The target is an acetyltransferase from bacteria of the family Pectobacteriaceae. Its site here is a phenylalanine-rich helical stretch near the N-terminus, together with the neighboring loops.

Target sequence: MKKIFQEFSFFHFFYLLICFFSTKIFFPKQKMVRLPIFIRGGSGVVWGLNGSIGRTCRLETFGNGRILFGNNVQLNDNVHVVAHNRIEIGDNVLIASRVFITDLNHGCYDSVEMSSDPSIAPAERPLFSKSVIISKNVWIGEGAAILPGVVIGEGAIIGANAVVTKNIPKNSIAVGVPAKIIKVFDDKNKIWLQVNNEL

The starting design, an 84-residue minibinder with four helices: SFFAKMKGMSPEEREEEIYDGLFGDEDEEDEDETPAERRARIARRFADYLKGFSNPGEQEMALAVIAFLMGEERAARIRALLDQ

Predicted starting complex, target first:
Amino acid sequence: MKKIFQEFSFFHFFYLLICFFSTKIFFPKQKMVRLPIFIRGGSGVVWGLNGSIGRTCRLETFGNGRILFGNNVQLNDNVHVVAHNRIEIGDNVLIASRVFITDLNHGCYDSVEMSSDPSIAPAERPLFSKSVIISKNVWIGEGAAILPGVVIGEGAIIGANAVVTKNIPKNSIAVGVPAKIIKVFDDKNKIWLQVNNEL
Amino acid sequence: SFFAKMKGMSPEEREEEIYDGLFGDEDEEDEDETPAERRARIARRFADYLKGFSNPGEQEMALAVIAFLMGEERAARIRALLDQ
């Protein structure tokens, strides 16, 4: 219904065909890669099968960094993934528009082990990278940010504009800045249950 | 080459391949859907897309491209649905 009432043109159809044929030539494992796409360090990207990528996505690997895609992964428009270590994106993951995923920090700001001196220019601080794992069947809402070292469990849902700084358990819904768990799926009764979030 | 692969496909196979690339992400699996029902749904989806064109001349250009890629029979089916 919604698609029927959108304004389209032959130019749009021709654009879609360009993307389709470009995909068959340059990304043969994928269902559809919409242009433009910006890839840096393409040898560090390991593709799965049958994925789709929206327009203006940026996939960047630096050094020995790797981005590993499972099967049937869908990235919407303007998704940015930056790997200096390792970012895994599992099967059937859906990443909405403008999501940012990174495994790198300039410096360390955790007082437990080591703290970077703020008087030192950020570019000169030691680099810390910690792998990110997005497990299968995860849905990440528009504009969310996934920060270094985060593991998102199978079937989790990340709310729009959430900033995920800690691991998210499987079958949970997390929202906010920083993201907090607000619902957990009760597998016994097949329903989502609200959790008591402390303030 | 991809073009050589397309020459070996039937018109139905080409329609399915292009549809899957352009619109396949919208699909939900329906285990009860027959192949004939699927082909009809695909033709309807193309027709609905073309209905979104405000310019009938552009619809005709798109139908001509569809005929070139997927064959005259597929284009005629889509045109019939477009006219409904």
């Amino acid at each position: 219904m919604k698609k029927i009432f959108q304004e389209f043109s032959f130019f749009h159809f021709f654009y879609l065909l360009i993307c389709f044929f470009s995909t068959k030539i340059f990304f043969p494992k994928q269902k559809m890669v919409r242009l433009p796409i910006f890839i840096r360090g393409g040898s560090g990207v390991v593709w799965g099968l049958n994925g789709s990528i929206g327009r203006t996505c940026r996939l960047e690997t630096f050094g020995n960094g790797r981005i590993l895609f499972g099967n049937n992964v869908q990235l919407n428009d303007n998704v940015h993934v930056v790997a200096h270590n390792r970012i895994e994106i599992g099967d059937n993951v859906l990443i909405a528009s403008r999501v940012f995923i990174t495994d790198l920090n300039h410096g360390c700001y955790d007082s437990v082990e080591m703290s970077s001196d703020p008087s030192i220019a950020p570019a000169e601080r030691p680099l810390f990278s910690k792998s990110v794992i997005i497990s299968k069947n995860v849905w990440i809402g528009e504009g969310a940010a996934i920060l270094p070292g985060v593991v998102i469990g199978e079937g989790a849902i990340i709310g729009a504009n959430a900033v995920v700084t800690k691991n998210i358990p499987k079958n949970s819904i997390a929202v906010g800045v920083p993201a907090k768990i607000i619902k957990v799926f009760d597998d016994k009764n097949k329903i989502w249950l609200q959790v008591n979030n402390e303030l | 080459s991809f073009f050589a692969k397309m020459k070996g496909m039937s018109p139905e196979e080409r329609e399915e391949e292009i549809y899957d690339g352009l619109f396949g992400d919208e699909d939900e699996e329906d285990e009860d859907e027959t192949p004939a029902e699927r082909r009809a749904r695909i033709a309807r989806r193309f027709a609905d897309y073309l209905k979104g064109f405000s310019n009938p001349g552009e619809q005709e250009m798109a139908l001509a491209v569809i005929a070139f890629l997927m064959g005259e029979e597929r284009a005629a089916r889509i045109r019939a649905l477009l006219d409904q």

All structures and effects on binding described here are computed from models of the complex, not measured. Each candidate adds mutations to the template, the best design so far. Mutated residues always belong to the binder, and the residues they contact belong to the target.

## Candidate 1

Glu26 has no stable contact, Glu58 touches target Ser9 and hydrogen-bonds to Phe10's backbone, and Val65 lies against Phe10 and Phe13. What do E26Q, E58Q and V65F do?

Prediction: They are predicted to impair binding greatly, so the starting design remains the template. Gln58 trades the backbone bond for one to target Glu7, and Phe65 meets Phe14 instead. The ring may be too bulky to sit between Phe10 and Phe13.

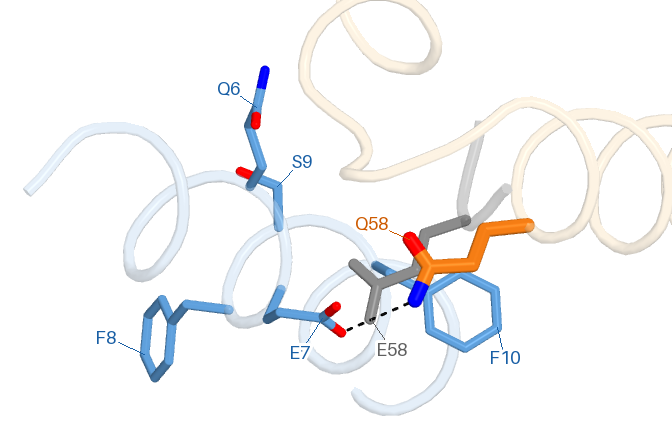
E58Q near target Glu7, Ser9 and Phe10, with the old side chain gray, the new one orange and target residues blue. Here and below, any dashes link polar atoms that lie close in one sampled model; the description keeps to bonds found in a majority of the models.

## Candidate 2

Gly21 grazes target Phe20 and the Lys31 loop, while Gly52 and Glu58 hydrogen-bond to the backbones of Phe8 and Phe10, respectively. How do G21Y, G52V and E58Y fare?

Prediction: The set is predicted to be severely damaging and is dropped. No reliable complex emerges, possibly because large side chains crowd places where the chains approach closely.

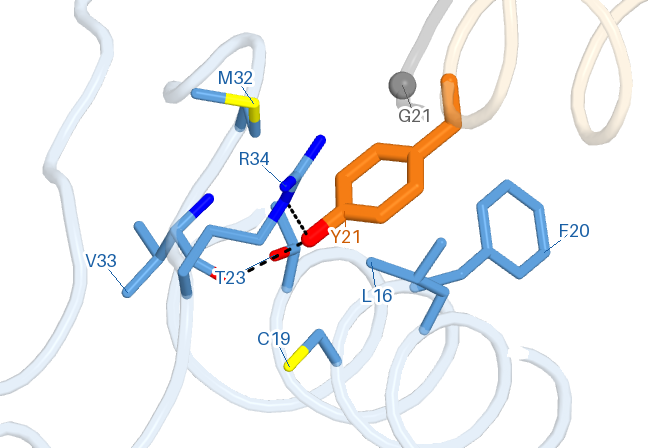
G21Y among target Leu16, Phe20, Met32 and Arg34.

## Candidate 3

Met6 touches target Phe21, while Glu17 and Asp25 form salt bridges with Lys24 and Lys31, respectively. What follows from M6K, E17L and D25N?

Prediction: These mutations are predicted to impair binding sharply, and the template stays. Both bridges vanish, though Asn25 retains a hydrogen bond to target Ser52. Lys6 finds no lasting partner, and binder Phe2 leaves target Phe20 and Phe21. Lost charge pairing and lost nonpolar contact probably both contribute.

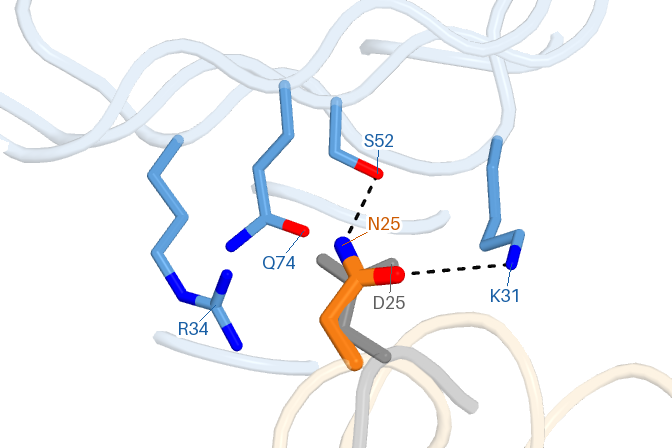
D25N beside target Lys31, Arg34, Ser52 and Gln74.

## Candidate 4

Met6 meets target Phe21, and Gly21 makes only glancing contact. Leu22 touches Phe13, Leu16 and Phe20, with a backbone hydrogen bond to Arg34. What is the effect of M6F, G21S and L22I?

Prediction: The combination is predicted to improve binding and becomes the template. Phe6 spans target Phe20 and Phe21, while Ser21 rests on Phe20 and hydrogen-bonds to Lys31's backbone. Ile22 keeps only Leu16 in this model. Added aromatic packing and the new bond may outweigh that loss, but no single mutation can be credited.

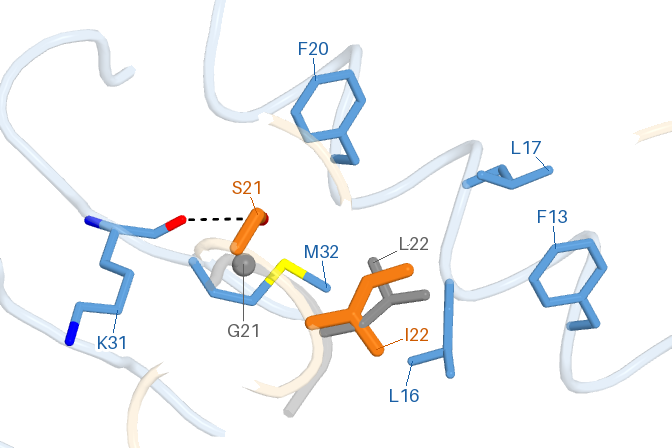
L22I and G21S near target Leu16, Phe20 and Lys31.

## Candidate 5

Ile18 and Ser21 touch target Phe20, Ser21 also bonds to Lys31's backbone, and Ile22 touches Leu16. How do I18V, S21T and I22L compare?

Prediction: Although chemically modest, they are predicted to be highly damaging and are discarded. Each new residue touches target Phe20, but Thr21 hydrogen-bonds to Lys24 instead of Lys31. Losing the backbone anchor may matter, though the contacts hardly explain so large an effect.

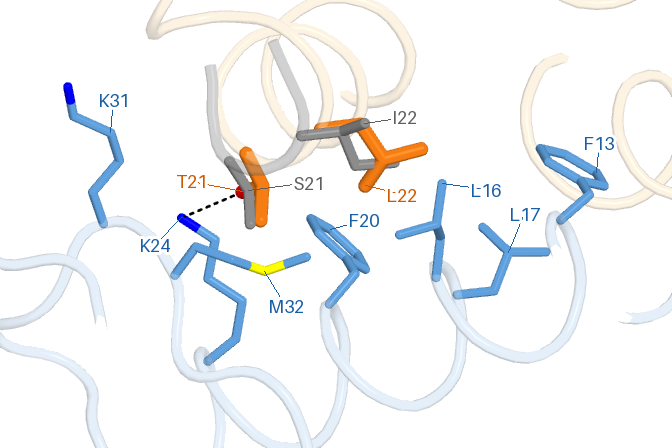
S21T and I22L with target Leu16, Phe20, Lys24 and Lys31.

## Candidate 6

Phe6 covers target Phe20 and Phe21, and Ile18 adjoins Phe20. Tyr49 sits among Phe8, His12 and Phe13, hydrogen-bonding to His12 and Phe13's backbone. What happens with F6Y, I18D and Y49W?

Prediction: They are predicted to impair binding severely and are not kept. The binder cannot be placed with confidence. Burying aspartate against a ring is probably costly, and tryptophan lacks tyrosine's hydroxyl.

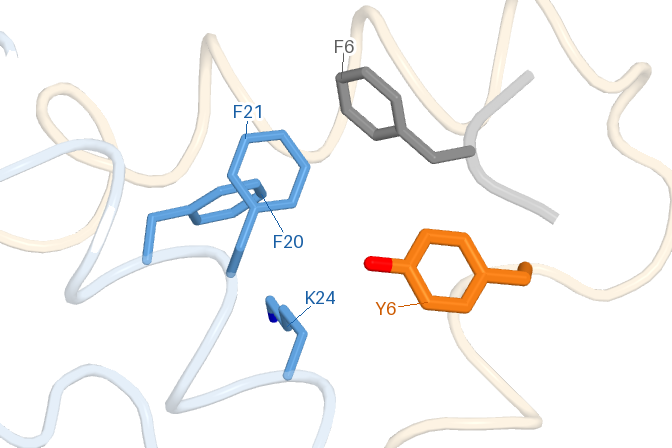
F6Y, overlaid on the template's pose, near target Phe20, Phe21 and Lys24.

## Candidate 7

Glu17 pairs with target Lys24, Ser54 brushes Phe8, and Leu69 rests on Leu17. What do E17K, S54G and L69K bring?

Prediction: This trio is predicted to be very damaging, leaving the template unchanged. Its binding mode is unresolved. Lys17 may repel target Lys24, while Lys69 would put charge at a nonpolar contact.

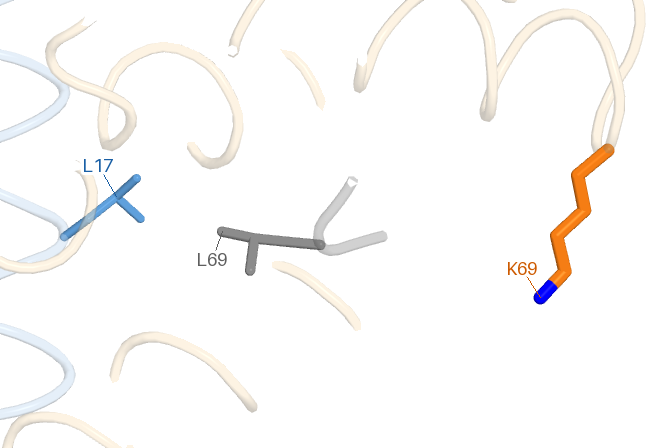
L69K, overlaid on the template's pose, beside target Leu17.

## Candidate 8

Phe2 lies against target Phe20, Phe21 and Lys24, Ile18 against Phe20, and Leu69 against Leu17. How does the design respond to F2Y, I18M and L69R?

Prediction: The mutations are predicted to impair binding greatly and are set aside. No dependable arrangement appears, perhaps because a hydroxyl and a charged group suit this oily surface poorly.

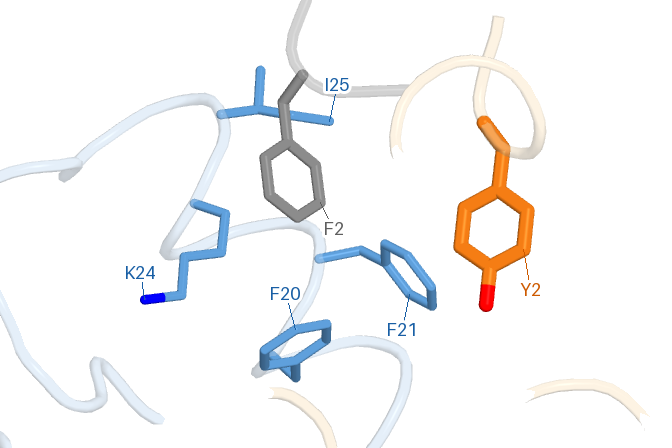
F2Y, placed on the template's pose, near target Phe20, Phe21, Lys24 and Ile25.

## Candidate 9

Glu17 and Asp25 pair with target Lys24 and Lys31, and Tyr49 bonds to His12 and Phe13. What results from E17R, D25R and Y49R?

Prediction: The arginines are predicted to be severely damaging, with no convincing complex, and the template holds. They probably turn attraction to the target's lysines into repulsion, besides removing a well-fitted aromatic ring.

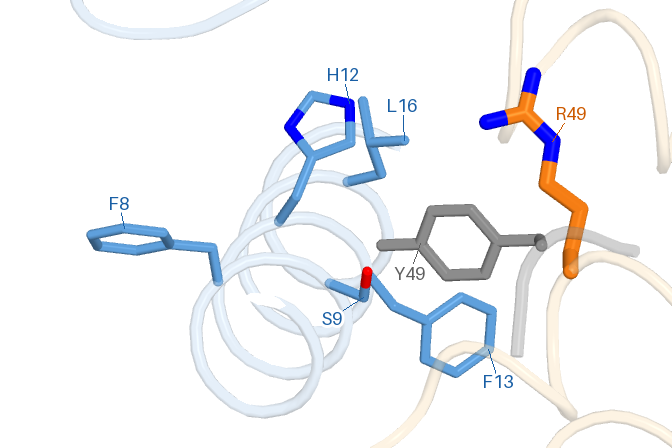
Y49R among target Phe8, His12, Phe13 and Leu16.

## Candidate 10

Phe6 contacts target Phe20 and Phe21, Gly24 skims Lys31, and Ala62 sits against Phe13. What about F6M, G24A and A62H?

Prediction: This set is predicted to impair binding heavily and is dropped, its placement uncertain. Met6 is compatible with the starting complex, so crowding by His62 or Ala24 is a plausible contributor.

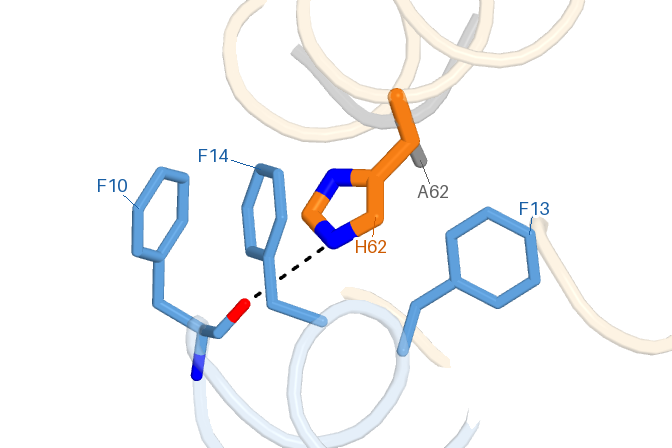
A62H near target Phe10, Phe13 and Phe14.

## Candidate 11

In the fourth helix, Glu58 touches target Ser9 and Phe10, Met61 touches Phe10, and Val65 touches Phe10 and Phe13. How do E58D, M61R and V65M fare?

Prediction: Together they are predicted to be advantageous, and they join the template. Asp58 regains the hydrogen bond to target Phe10's backbone seen in the starting design, Arg61 still lies on Phe10, and Met65 extends its contacts to Leu17. A shorter acid and a flexible nonpolar chain may fit this helix better, though their contributions cannot be separated.

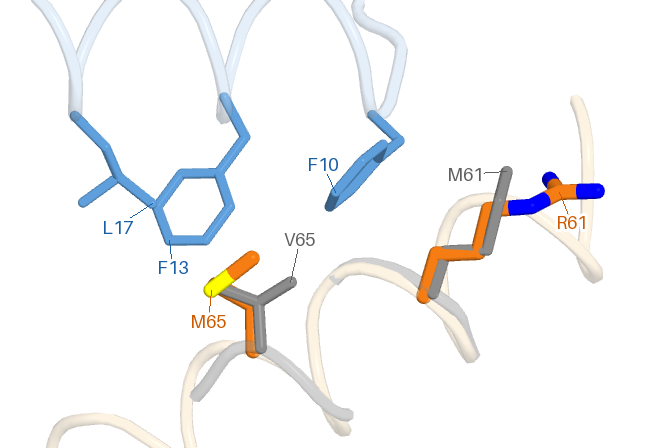
V65M and M61R with target Phe10, Phe13 and Leu17.

## Candidate 12

Lys5, Arg45 and Asp48 have no persistent target contacts. What is the effect of K5R, R45N and D48E?

Prediction: They are predicted to impair binding and are not adopted. Asn45 now touches target Met1 and Glu48 grazes Phe5, but these contacts do not explain the decline.

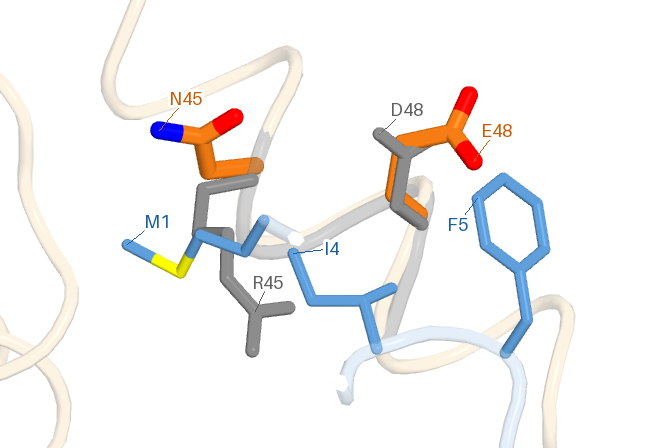
D48E and R45N near target Met1, Ile4 and Phe5.

## Candidate 13

Phe2 meets target Phe20, Phe21 and Lys24, Ile18 now contacts Leu17 and Phe20, and Asp20 just reaches Lys31. What do F2I, I18Y and D20Q do?

Prediction: The candidate is predicted to be highly damaging to binding and is discarded. Its complex is unreliable. Ile2 may cover the target's rings less well, while Tyr18 may be too large.

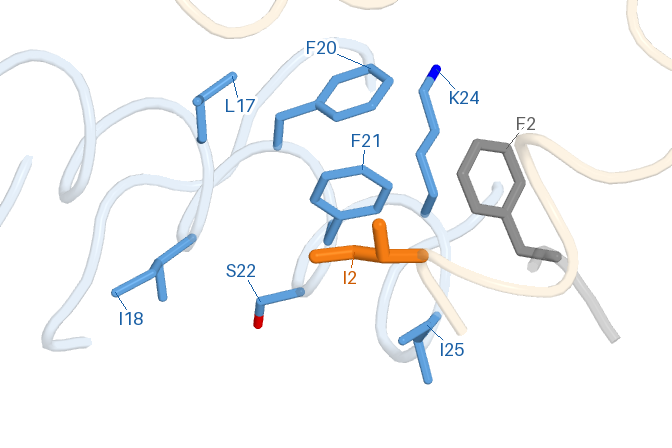
F2I, overlaid on the template's pose, near target Phe20, Phe21 and Lys24.

## Candidate 14

Tyr49 bonds to target His12 and Phe13, Gly52 shares a backbone hydrogen bond with Phe8, and Ala62 abuts Phe13. What follows from Y49W, G52E and A62V?

Prediction: They are predicted to impair binding greatly, so the template stands. No clear binding mode is found. Every replacement is larger, which suggests overcrowding around target Phe8 and Phe13.

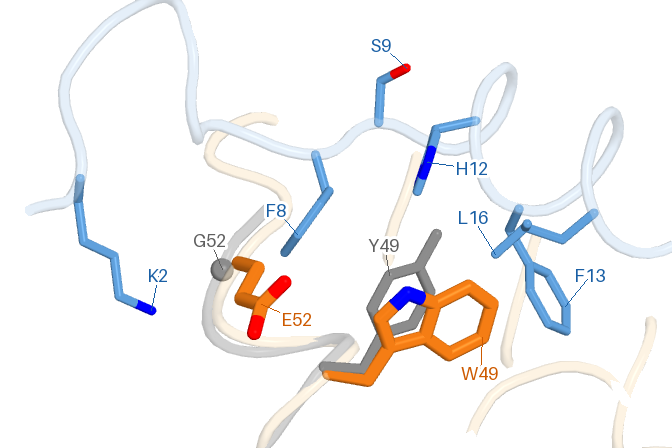
Y49W and G52E, placed on the template's pose, near target Phe8, His12 and Phe13.

## Candidate 15

Ser21, Tyr49 and Asp58 hydrogen-bond to the target backbone at Lys31, Phe13 and Phe10, respectively. How do S21M, Y49M and D58E compare?

Prediction: They are predicted to be very damaging and are not retained. Met21 lies against target Leu16, Phe20 and Met32, Met49 against Phe8 and Phe13, and Glu58 against Phe10. The hydrogen bonds at these positions disappear, as do those from binder Ile22, Asp25 and Gly52. Nonpolar contact apparently cannot replace them.

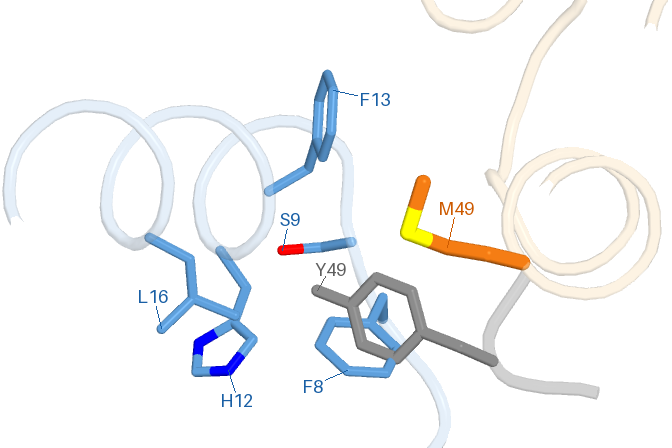
Y49M among target Phe8, His12, Phe13 and Leu16.

## Candidate 16

Ile18 touches target Leu17 and Phe20, Asp20 brushes Lys31, and Asp25 engages Lys31, Ser52 and Gln74. What happens with I18E, D20Q and D25S?

Prediction: The set is predicted to impair binding severely and is dropped. No trustworthy complex results, plausibly because charge enters a nonpolar patch while acids near target Lys31 are removed.

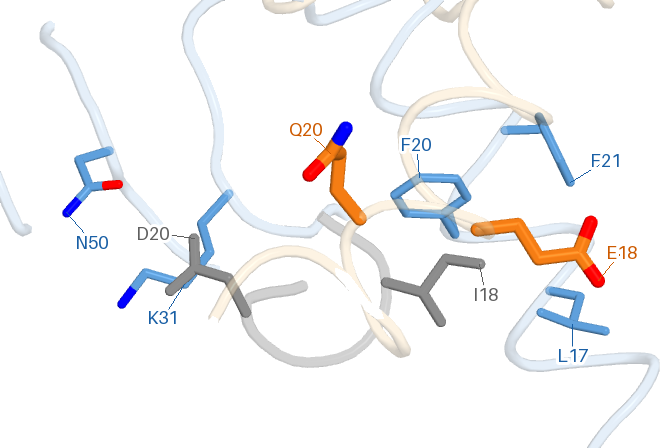
I18E and D20Q, overlaid on the template's pose, near target Leu17, Phe20 and Lys31.

## What the predictions favor

The best design is candidate 11, which carries M6F, G21S, L22I, E58D, M61R and V65M and is predicted to bind better than the start.

Final sequence: SFFAKFKGMSPEEREEEIYDSIFGDEDEEDEDETPAERRARIARRFADYLKGFSNPGDQERALAMIAFLMGEERAARIRALLDQ

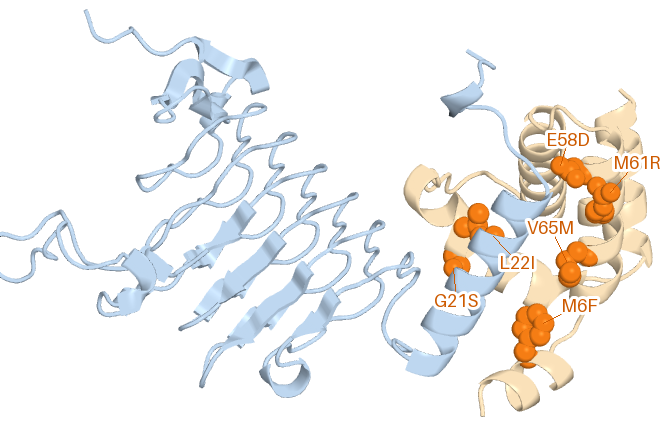
The final complex, with the target pale blue, the binder pale orange and side chains that differ from the start as orange spheres.

Because mutations come in groups, preferences at single positions are inferences. The predictions favor nonpolar cover along the target helix: binder Phe2, Phe3 and Phe6 around target Phe20, Phe21 and Ile25, and binder Ile18, Ile22, Met65, Ile66 and Leu69 along target Phe13, Leu16 and Leu17. Binder Phe53 and Arg61 help cover target Phe10.

They also favor well-placed polar groups. Binder Ser21, Tyr49, Gly52 and Asp58 hydrogen-bond to the target backbone, and acids at binder positions 17 and 25 pair with target Lys24 and Lys31.

The models argue against removing or reversing those acids, putting charge at binder positions 6, 18 or 69, enlarging binder Ser21, Gly52 or Ala62, and replacing binder Phe2 or Tyr49.